# Side-chain replacements in a minibinder against an archaeal FCP1 homology domain protein

The target was an FCP1 homology domain-containing protein from Archaea, of which this sequence may represent one domain. The binder was a helical miniprotein of 88 residues.

Target sequence: MAKIAFDIDGVLARGLDINKLNSGRDTEIYRNLMFDYRCLSLIEDLRRNNEIYIITARCSRYRDVTISWLSKHNLLYDKIFLNYYNDWRMGPRYKAEVIRWENIDVLIDDSPEVIDYVSRYTNCKTILFNGWKRVEKEFEHFFINAGNDNIKIGKRF

Starting binder: MEDEEEEESEFYQKEIELLASILIKKLREMGFTKEAEAIEKGDYSKFKNQSEFFAFAGKAVEEAGELDEEEFLDLAEEAHEEAMKELQ

Predicted starting complex, target first:
């Protein structure tokens, strides 16, 4: 059983234009993002034997719209953490802190800066998001190579 | 008694129909006629949200032909942006 964390923007959500944030209408922007439907089957399979975390640099004041959006698209997860520093530039540090506090085993995130920071300051395995086929291959490799020892990732069945 | 589920379903149904219309048009303009037809044949009344529609559409496109998955996702994102603007 492992703890597997996913970012939202750039991973679960498509179409965020960061240049439009801080307009006073960020709630509406988050409400209307496209959900990347390709993740649903994979995350459902992973959740059978693992805990699914959501860790986002979105400011914590957008908790309600973010939870509502995940529910609208039928994404099931166990815990969610939004950035209480309320400064997206603190995102890498915030995510590393959550990863250490929660003992997160794997992080999927589209930001090279986050991946670099987390891999440097935690023991968490990192996957730089580049499409869901790449993520699926990374987890298939995990299951095959770790099938008898030290496995923290659940079975595929 | 009015069902909140029925009202919410009708609201998402309007979104789905608009998304489908825009996406089908884009596919045809690019010459992906088999893909457009595969989406067009779908029964949209059973989808409860955009993600169910896009999951259906993605599978239909994959089975129908030659459109690369990332190209499909780019078109889907464009269709989604256009639809959300129109619904605002």
């Amino acid at each position: 059983m492992a703890k597997i964390a996913f970012d939202i923007d750039g991973v679960l959500a498509r179409g965020l234009d960061i240049n439009k944030l801080n307009s006073g209408r960020d709630t509406e922007i988050y409400r209307n993002l496209m959900f990347d439907y390709r993740c649903l089957s994979l995350i459902e399979d992973l959740r059978r034997n693992n805990e699914i975390y959501i860790i986002t640099a979105r400011c914590s004041r957008y908790r309600d719209v973010t939870i509502s959006w995940l529910s609208k698209h039928n994404l099931l997860y166990d815990k969610i953490f939004l950035n209480y520093y309320n400064d997206w530039r603190m995102g890498p540090r915030y995510k590393a802190e959550v990863i250490r506090w929660e003992n997160i085993d794997v992080l999927i995130d589209d930001s090279p800066e986050v991946i670099d920071y987390v891999s440097r300051y935690t023991n968490c395995k990192t996957i730089l998001f580049n499409g869901w086929k790449r993520v699926e291959k990374e987890f298939e490799h995990f299951f095959i190579n770790a099938g008898n020892d030290n496995i923290k990732i659940g079975k595929r069945f | 008694m009015e069902d909140e589920e029925e009202e919410e379903s009708e609201f998402y149904q309007k979104e789905i129909e608009l998304l489908a219309s825009i996406l089908i048009k884009k596919l045809r303009e690019m010459g992906f006629t088999k893909e457009a037809e595969a989406i067009e044949k779908g029964d949209y009344s059973k989808f409860k949200n955009q993600s169910e529609f896009f999951a259906f559409a993605g599978k239909a496109v994959e089975e129908a032909g030659e459109l690369d998955e990332e190209e499909f996702l780019d078109l889907a994102e464009e269709a989604h942006e256009e639809a959300m603007k129109e619904l605002q």

The site spanned helices and loops of the target, combining the nonpolar surfaces of Met34 and Tyr37 with His73 and the basic Arg14, Arg38 and Lys72. The starting binder faced it mainly with helices 3 and 4.

All structures and binding outcomes here were predicted by computer, and none was measured. Each candidate was built from and compared with the parent, meaning the best design at that point.

## Candidate 1: His80Ser and Gln88Phe

With His80Ser and Gln88Phe, predicted affinity declined from the parent's. In helix 4, His80 had rested against target Leu33 and Met34, whereas serine only grazed target Asn32 and Met34. The terminal Phe88 found no stable partner. Poorer coverage by the small serine may have contributed, and the pair was dropped.

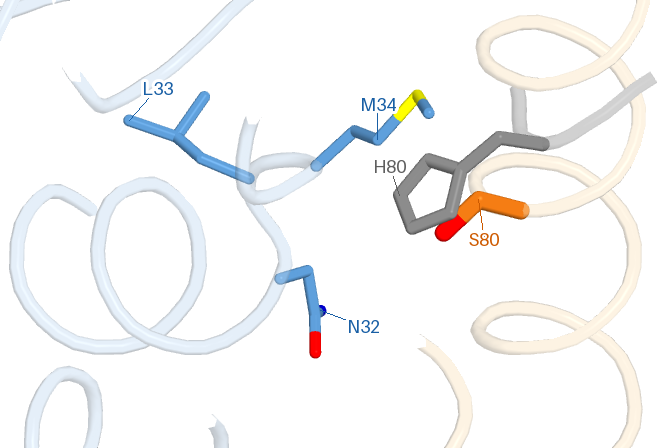
His80Ser, with the old side chain in gray, the new one in orange and target Asn32, Leu33 and Met34 in blue. Only one of the repeated predictions is pictured each time, with dashes for its possible hydrogen bonds; the discussion ignores those that don't recur across predictions.

## Candidate 2: Glu70Trp and Leu73Asp

According to the model, Glu70Trp with Leu73Asp greatly diminished binding. No reliable complex emerged. In the parent, which was kept, Glu70 paired with target Arg38 and Leu73 lay against target Tyr37 and Arg38. Placing a carboxylate on that packing surface was plausibly costly.

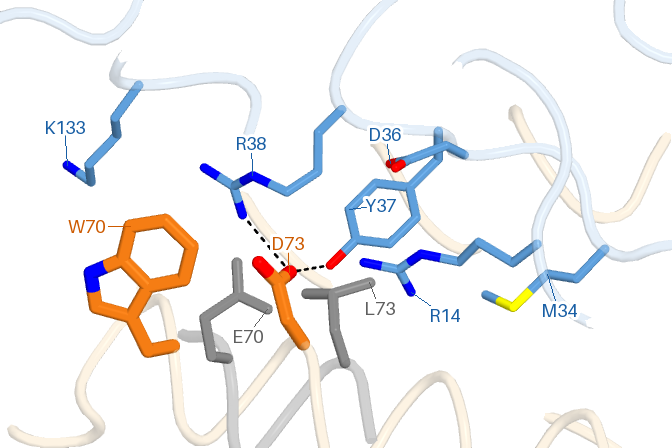
Leu73Asp and Glu70Trp with target residues including Arg14, Tyr37 and Arg38.

## Candidate 3: Glu70Ala

The Glu70Ala variant's predicted engagement remained about steady, and the parent stood. Alanine gave up the salt bridge to target Arg38, while binder Gln88 gained a hydrogen bond to target Glu28. The bridge appeared dispensable, perhaps because binder Glu69 also paired with that arginine.

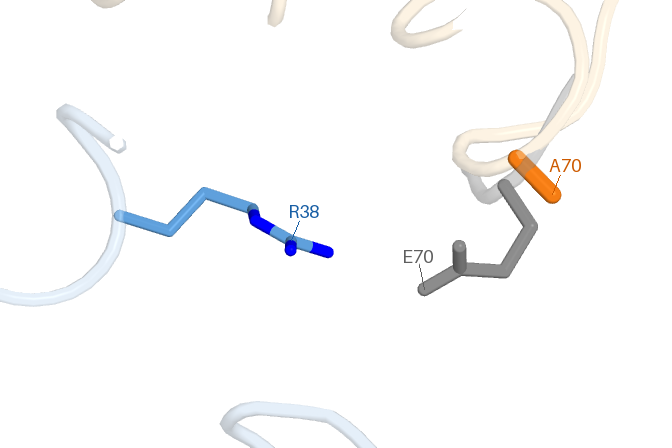
Glu70Ala with target Arg38.

## Candidate 4: Ser51Leu

Ser51Leu brought a large loss of predicted affinity and was discarded. Ser51, in helix 3, had hydrogen-bonded to target His73, and the variant could not be placed with confidence. Leucine's side chain cannot make that bond and may also have been too bulky.

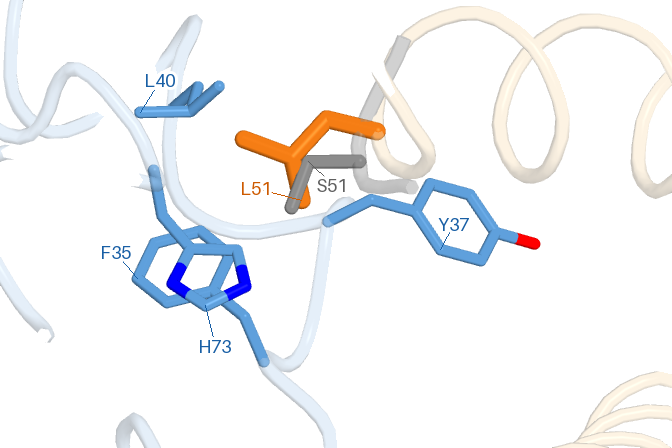
Ser51Leu with target Phe35, Tyr37, Leu40 and His73.

## Candidate 5: Glu69Tyr and Glu77Gln

For Glu69Tyr with Glu77Gln, computed affinity fell far below the parent's, so neither was kept. Glu69 had formed salt bridges with target Arg38 and Lys133, and Glu77 with target Arg14. The binding mode became uncertain, suggesting that this basic patch needed at least one of these helix 4 charges.

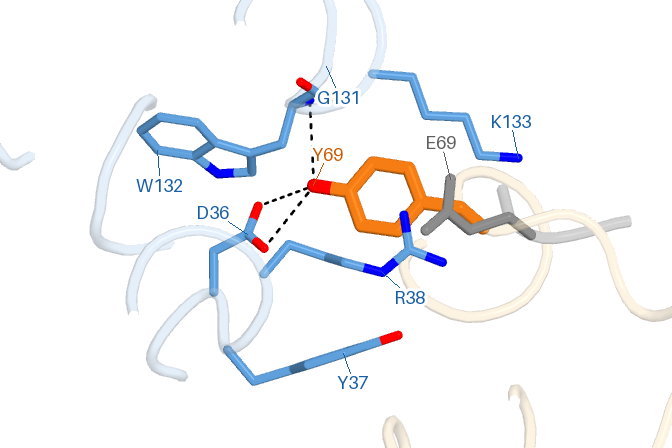
Glu69Tyr with target residues including Tyr37, Arg38 and Lys133.

## Candidate 6: Ala55Ile and His80Asn

The model indicated that Ala55Ile with His80Asn enhanced binding, and this became the parent. Ile55 kept helix 3 against target Tyr37, offering more nonpolar surface than alanine. Asn80 gave up target Leu33 but stayed on Met34 and hydrogen-bonded to the target's Asn32 backbone. Binder Ala76 also settled onto target Met34. Either replacement could have supplied the gain.

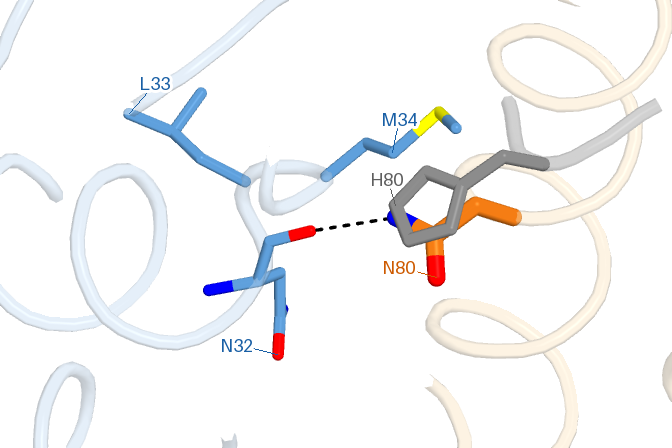
His80Asn with target Asn32, Leu33 and Met34.

## Candidate 7: Asn80His and Gln88Ser

With Asn80His and Gln88Ser, modelled engagement faded, and the parent was retained. Histidine recovered target Leu33 but lost the backbone bond to Asn32. Ser88 only brushed target Glu28, to which glutamine had hydrogen-bonded. Both missing bonds may have mattered.

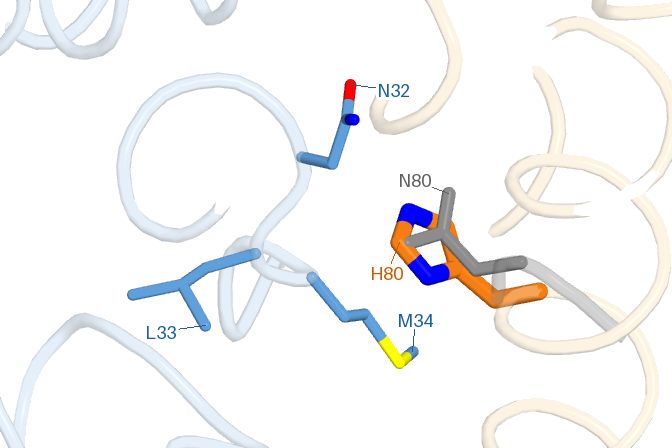
Asn80His with target Asn32, Leu33 and Met34.

## Candidate 8: Gln50Glu, Ala76Phe, Glu77Tyr and Gln88Asn

Gln50Glu, Ala76Phe, Glu77Tyr and Gln88Asn gave a large predicted affinity loss and were set aside. No dependable bound arrangement was found. Aromatic rings may have crowded the area where Ala76 had met target Met34 and Glu77 had engaged target Arg14 and Gly15, though individual effects were unresolved.

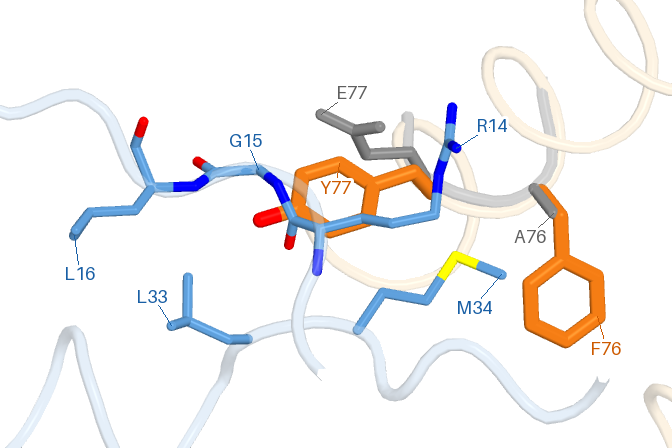
Glu77Tyr and Ala76Phe laid onto the parent's pose, with target residues including Arg14, Gly15 and Met34.

## Candidate 9: Leu73Val

Leu73Val improved predicted affinity over the parent and was carried forward. Like leucine, valine contacted target Arg14, Tyr37 and Arg38, while a salt bridge from binder Glu70 to target Arg14 disappeared. The contacts did not explain the gain, although a shorter hydrophobe may have fitted more comfortably.

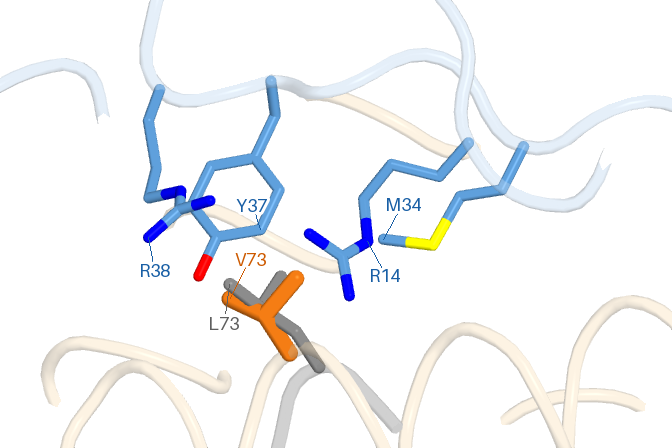
Leu73Val with target Arg14, Met34, Tyr37 and Arg38.

## Candidate 10: Ser51Trp and Phe54Val

In the model, Ser51Trp with Phe54Val sharply diminished binding, and both were rejected. The binder had no convincing placement. Tryptophan displaced the small hydroxyl partner of target His73, and valine removed the ring that had covered target Met34 and Tyr37. Given Ser51Leu, bulk at position 51 might alone have sufficed.

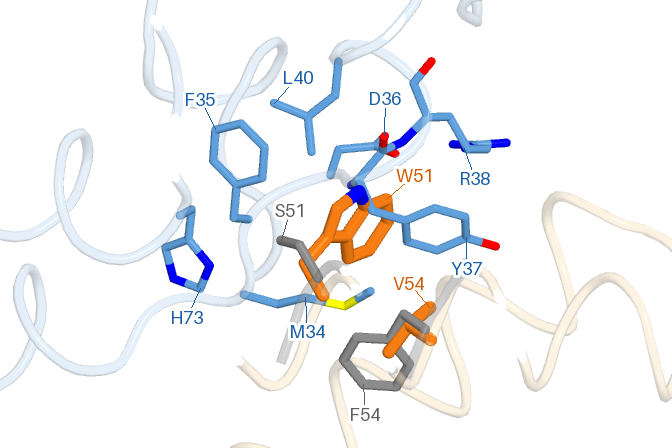
Ser51Trp and Phe54Val laid onto the parent's pose, with target residues including Met34, Tyr37 and His73.

## Candidate 11: Ile55Ala and Glu69Asp

Predicted engagement weakened with Ile55Ala and Glu69Asp, leaving the parent in place. Ala55 still touched target Tyr37. Asp69 kept the salt bridge to target Arg38 but no longer packed against it or reached target Lys133. Side-chain length seemed to matter at one or both positions.

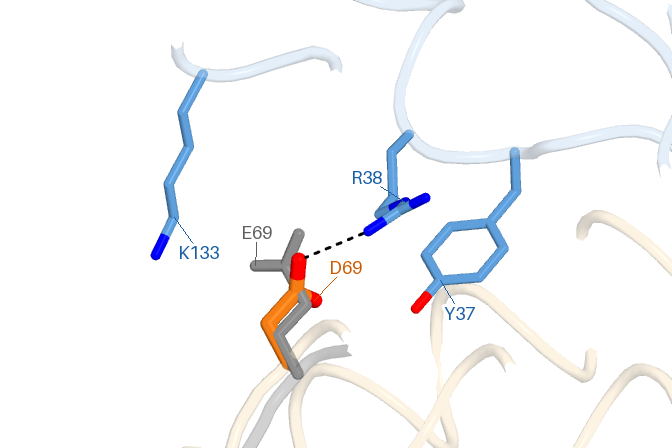
Glu69Asp with target Tyr37, Arg38 and Lys133.

## Candidate 12: Tyr12Phe, Ile55Thr, Asp74Tyr and Ala76Leu

Tyr12Phe, Ile55Thr, Asp74Tyr and Ala76Leu produced a loss of computed affinity and were not adopted. Phe12 still met target Lys72, and Leu76 reached target Tyr37 as well as Met34. However, Thr55 scarcely touched that tyrosine, binder Val73 stopped packing against it, and Tyr74 lost the salt bridge to target Arg14. Disturbed packing around target Tyr37 was one possible cause.

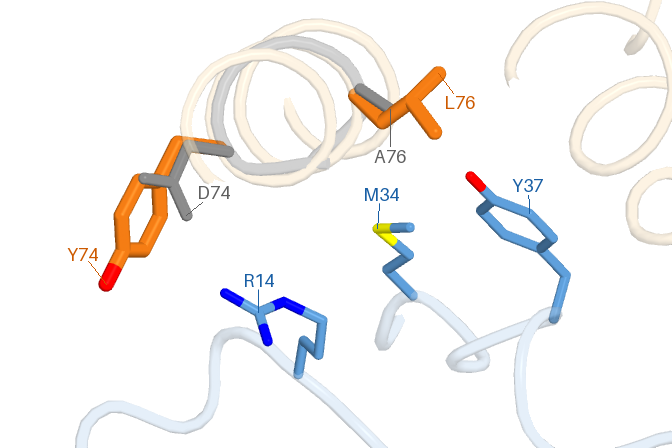
Ala76Leu and Asp74Tyr with target Arg14, Met34 and Tyr37.

## Candidate 13: Tyr12Asp, Gln50Thr, Lys85Glu and Gln88Lys

With Tyr12Asp, Gln50Thr, Lys85Glu and Gln88Lys, predicted affinity improved, giving a new parent. Lys88 formed a salt bridge with target Glu28, despite the nearby positive charge of target Arg25. Asp12 left target Lys72, Thr50 only skimmed target His73, and position 85 still had no steady partner.

Elsewhere, binder Glu52 gained a hydrogen bond to target Asn74, and binder Glu81 a salt bridge to target Lys20. These polar contacts may have outweighed the lost packing, but no single replacement could be credited.

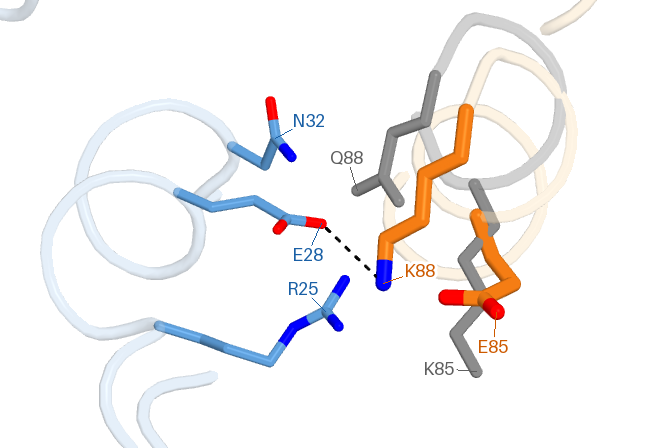
Gln88Lys and Lys85Glu with target Arg25, Glu28 and Asn32.

## Candidate 14: Glu15Tyr, Phe72Asp, Asp74His and Ala76Val

The model suggested far weaker binding for Glu15Tyr, Phe72Asp, Asp74His and Ala76Val, and the set was dropped. It yielded no trustworthy complex. The acids that had paired with target Lys72 and Arg14 were gone. Binder Phe72 had hardly contacted the target, so a charge there may instead have disturbed the binder's own packing.

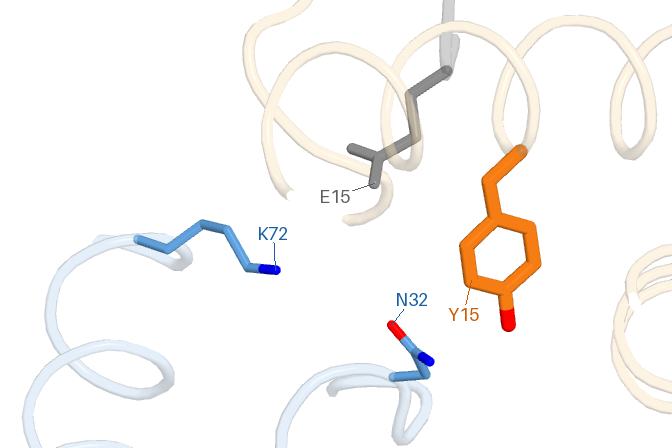
Glu15Tyr with target Asn32 and Lys72.

## Candidate 15: Asp74Asn

The Asp74Asn variant's expected engagement held roughly steady, and the parent kept aspartate. The salt bridge to target Arg14 became a hydrogen bond, suggesting that a neutral polar partner was adequate here.

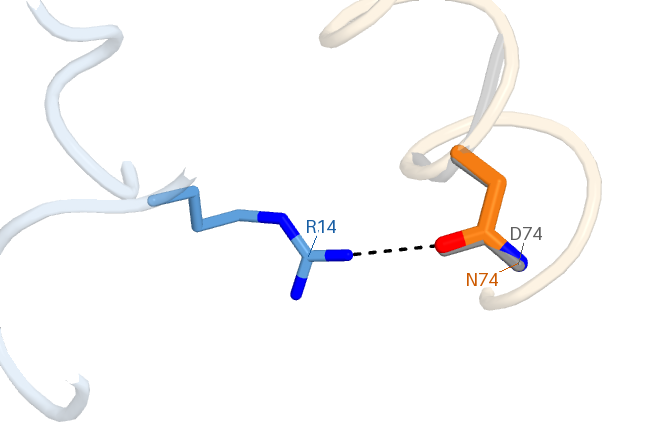
Asp74Asn with target Arg14.

## Candidate 16: Glu15Trp and Asn49Glu

Glu15Trp with Asn49Glu led to a large loss of predicted affinity and was rejected. The binder shifted. Trp15, in helix 1, lay against target Ile29 and Asn32, while loop residue Glu49 traded a backbone hydrogen bond to target Lys72 for the salt bridge Glu15 had made. The loss of the Ser51 and Glu52 hydrogen bonds, and of binder Phe54 packing against target Tyr37, probably outweighed the new contacts.

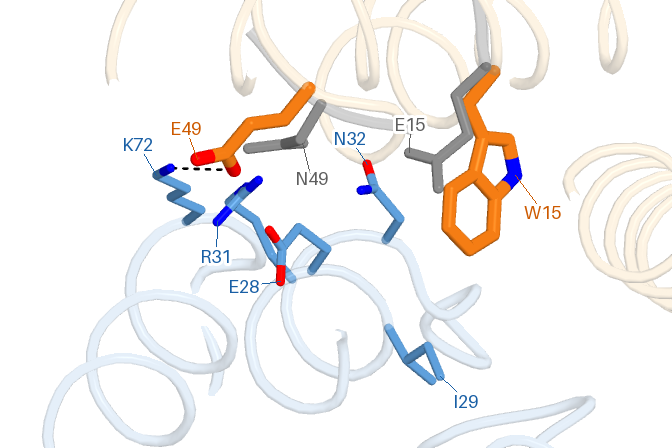
Asn49Glu and Glu15Trp, with the parent laid onto the new pose, beside target residues including Ile29, Arg31, Asn32 and Lys72.

## Candidate 17: Phe54Val, Glu69Val, Phe72Leu and Asp74Glu

Computed affinity declined steeply with Phe54Val, Glu69Val, Phe72Leu and Asp74Glu, so the parent stood. No binding mode was well supported. Removing both the ring on target Met34 and Tyr37 and an acid facing target Arg38 seemed a likelier cause than the milder changes at binder positions 72 and 74.

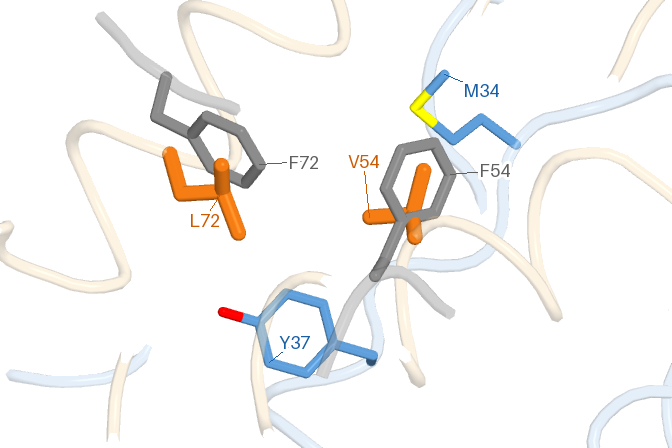
Phe54Val and Phe72Leu with target Met34 and Tyr37.

## Candidate 18: Val73Trp

By the model's account, Val73Trp greatly diminished binding, and it was not kept. Tryptophan retained valine's partners and added target Met34 and Asp36. Yet binder Glu69 lost its salt bridge to target Arg38, and binder Ala76 and Glu77 stopped packing against target Met34 and Gly15, respectively. The large ring apparently gained contacts at its neighbors' expense.

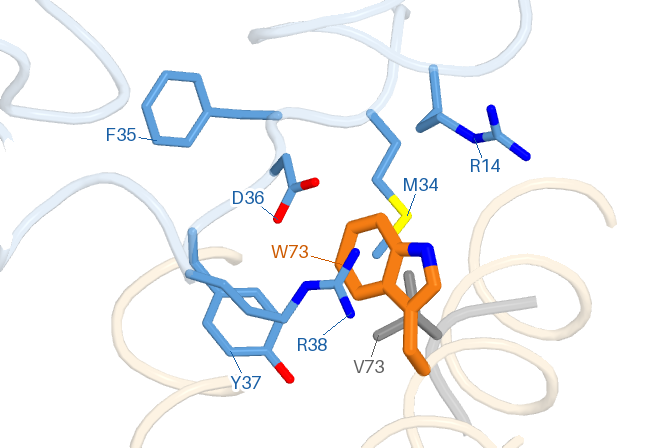
Val73Trp with target residues including Arg14, Met34, Asp36, Tyr37 and Arg38.

## The resulting design

Candidate 13 was the best overall, with far better predicted binding than the start. It carried Tyr12Asp, Gln50Thr, Ala55Ile, Leu73Val, His80Asn, Lys85Glu and Gln88Lys.

Final binder: MEDEEEEESEFDQKEIELLASILIKKLREMGFTKEAEAIEKGDYSKFKNTSEFFIFAGKAVEEAGELDEEEFVDLAEEANEEAMEELK

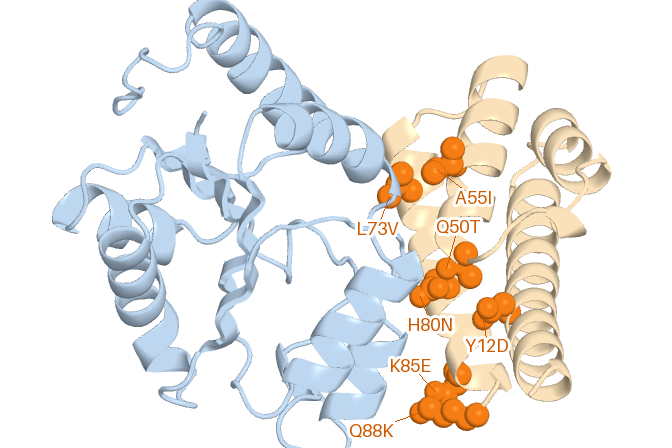
The final complex, with the target pale blue, the binder pale orange and side chains that differ from the start as orange spheres.

## What the predictions favored

The clearest preferences came from single replacements. Binder position 73 favored a compact hydrophobe against target Arg14, Tyr37 and Arg38, with valine ahead of leucine and tryptophan far behind. Position 51 favored a small hydrogen-bonding serine facing target His73.

Combined replacements gave less direct support for an aromatic Phe54 and a nonpolar Ile55 on target Tyr37, a small Ala76 on target Met34, and Asn80 at the target's Asn32 backbone. They also favored glutamates at binder positions 69, 77 and 15, facing target Arg38, Arg14 and Lys72, respectively. Lys88 beside target Glu28 belonged to a favorable set. The charges of binder Glu70 and Asp74 were each dispensable.

The predictions argued against bulk at binder positions 51, 73 and probably 76, against acids at 72 or 73, and against removing the glutamates at 15, 69 and 77. Extra contacts were disfavored when they displaced the packing and polar pairs already holding the interface.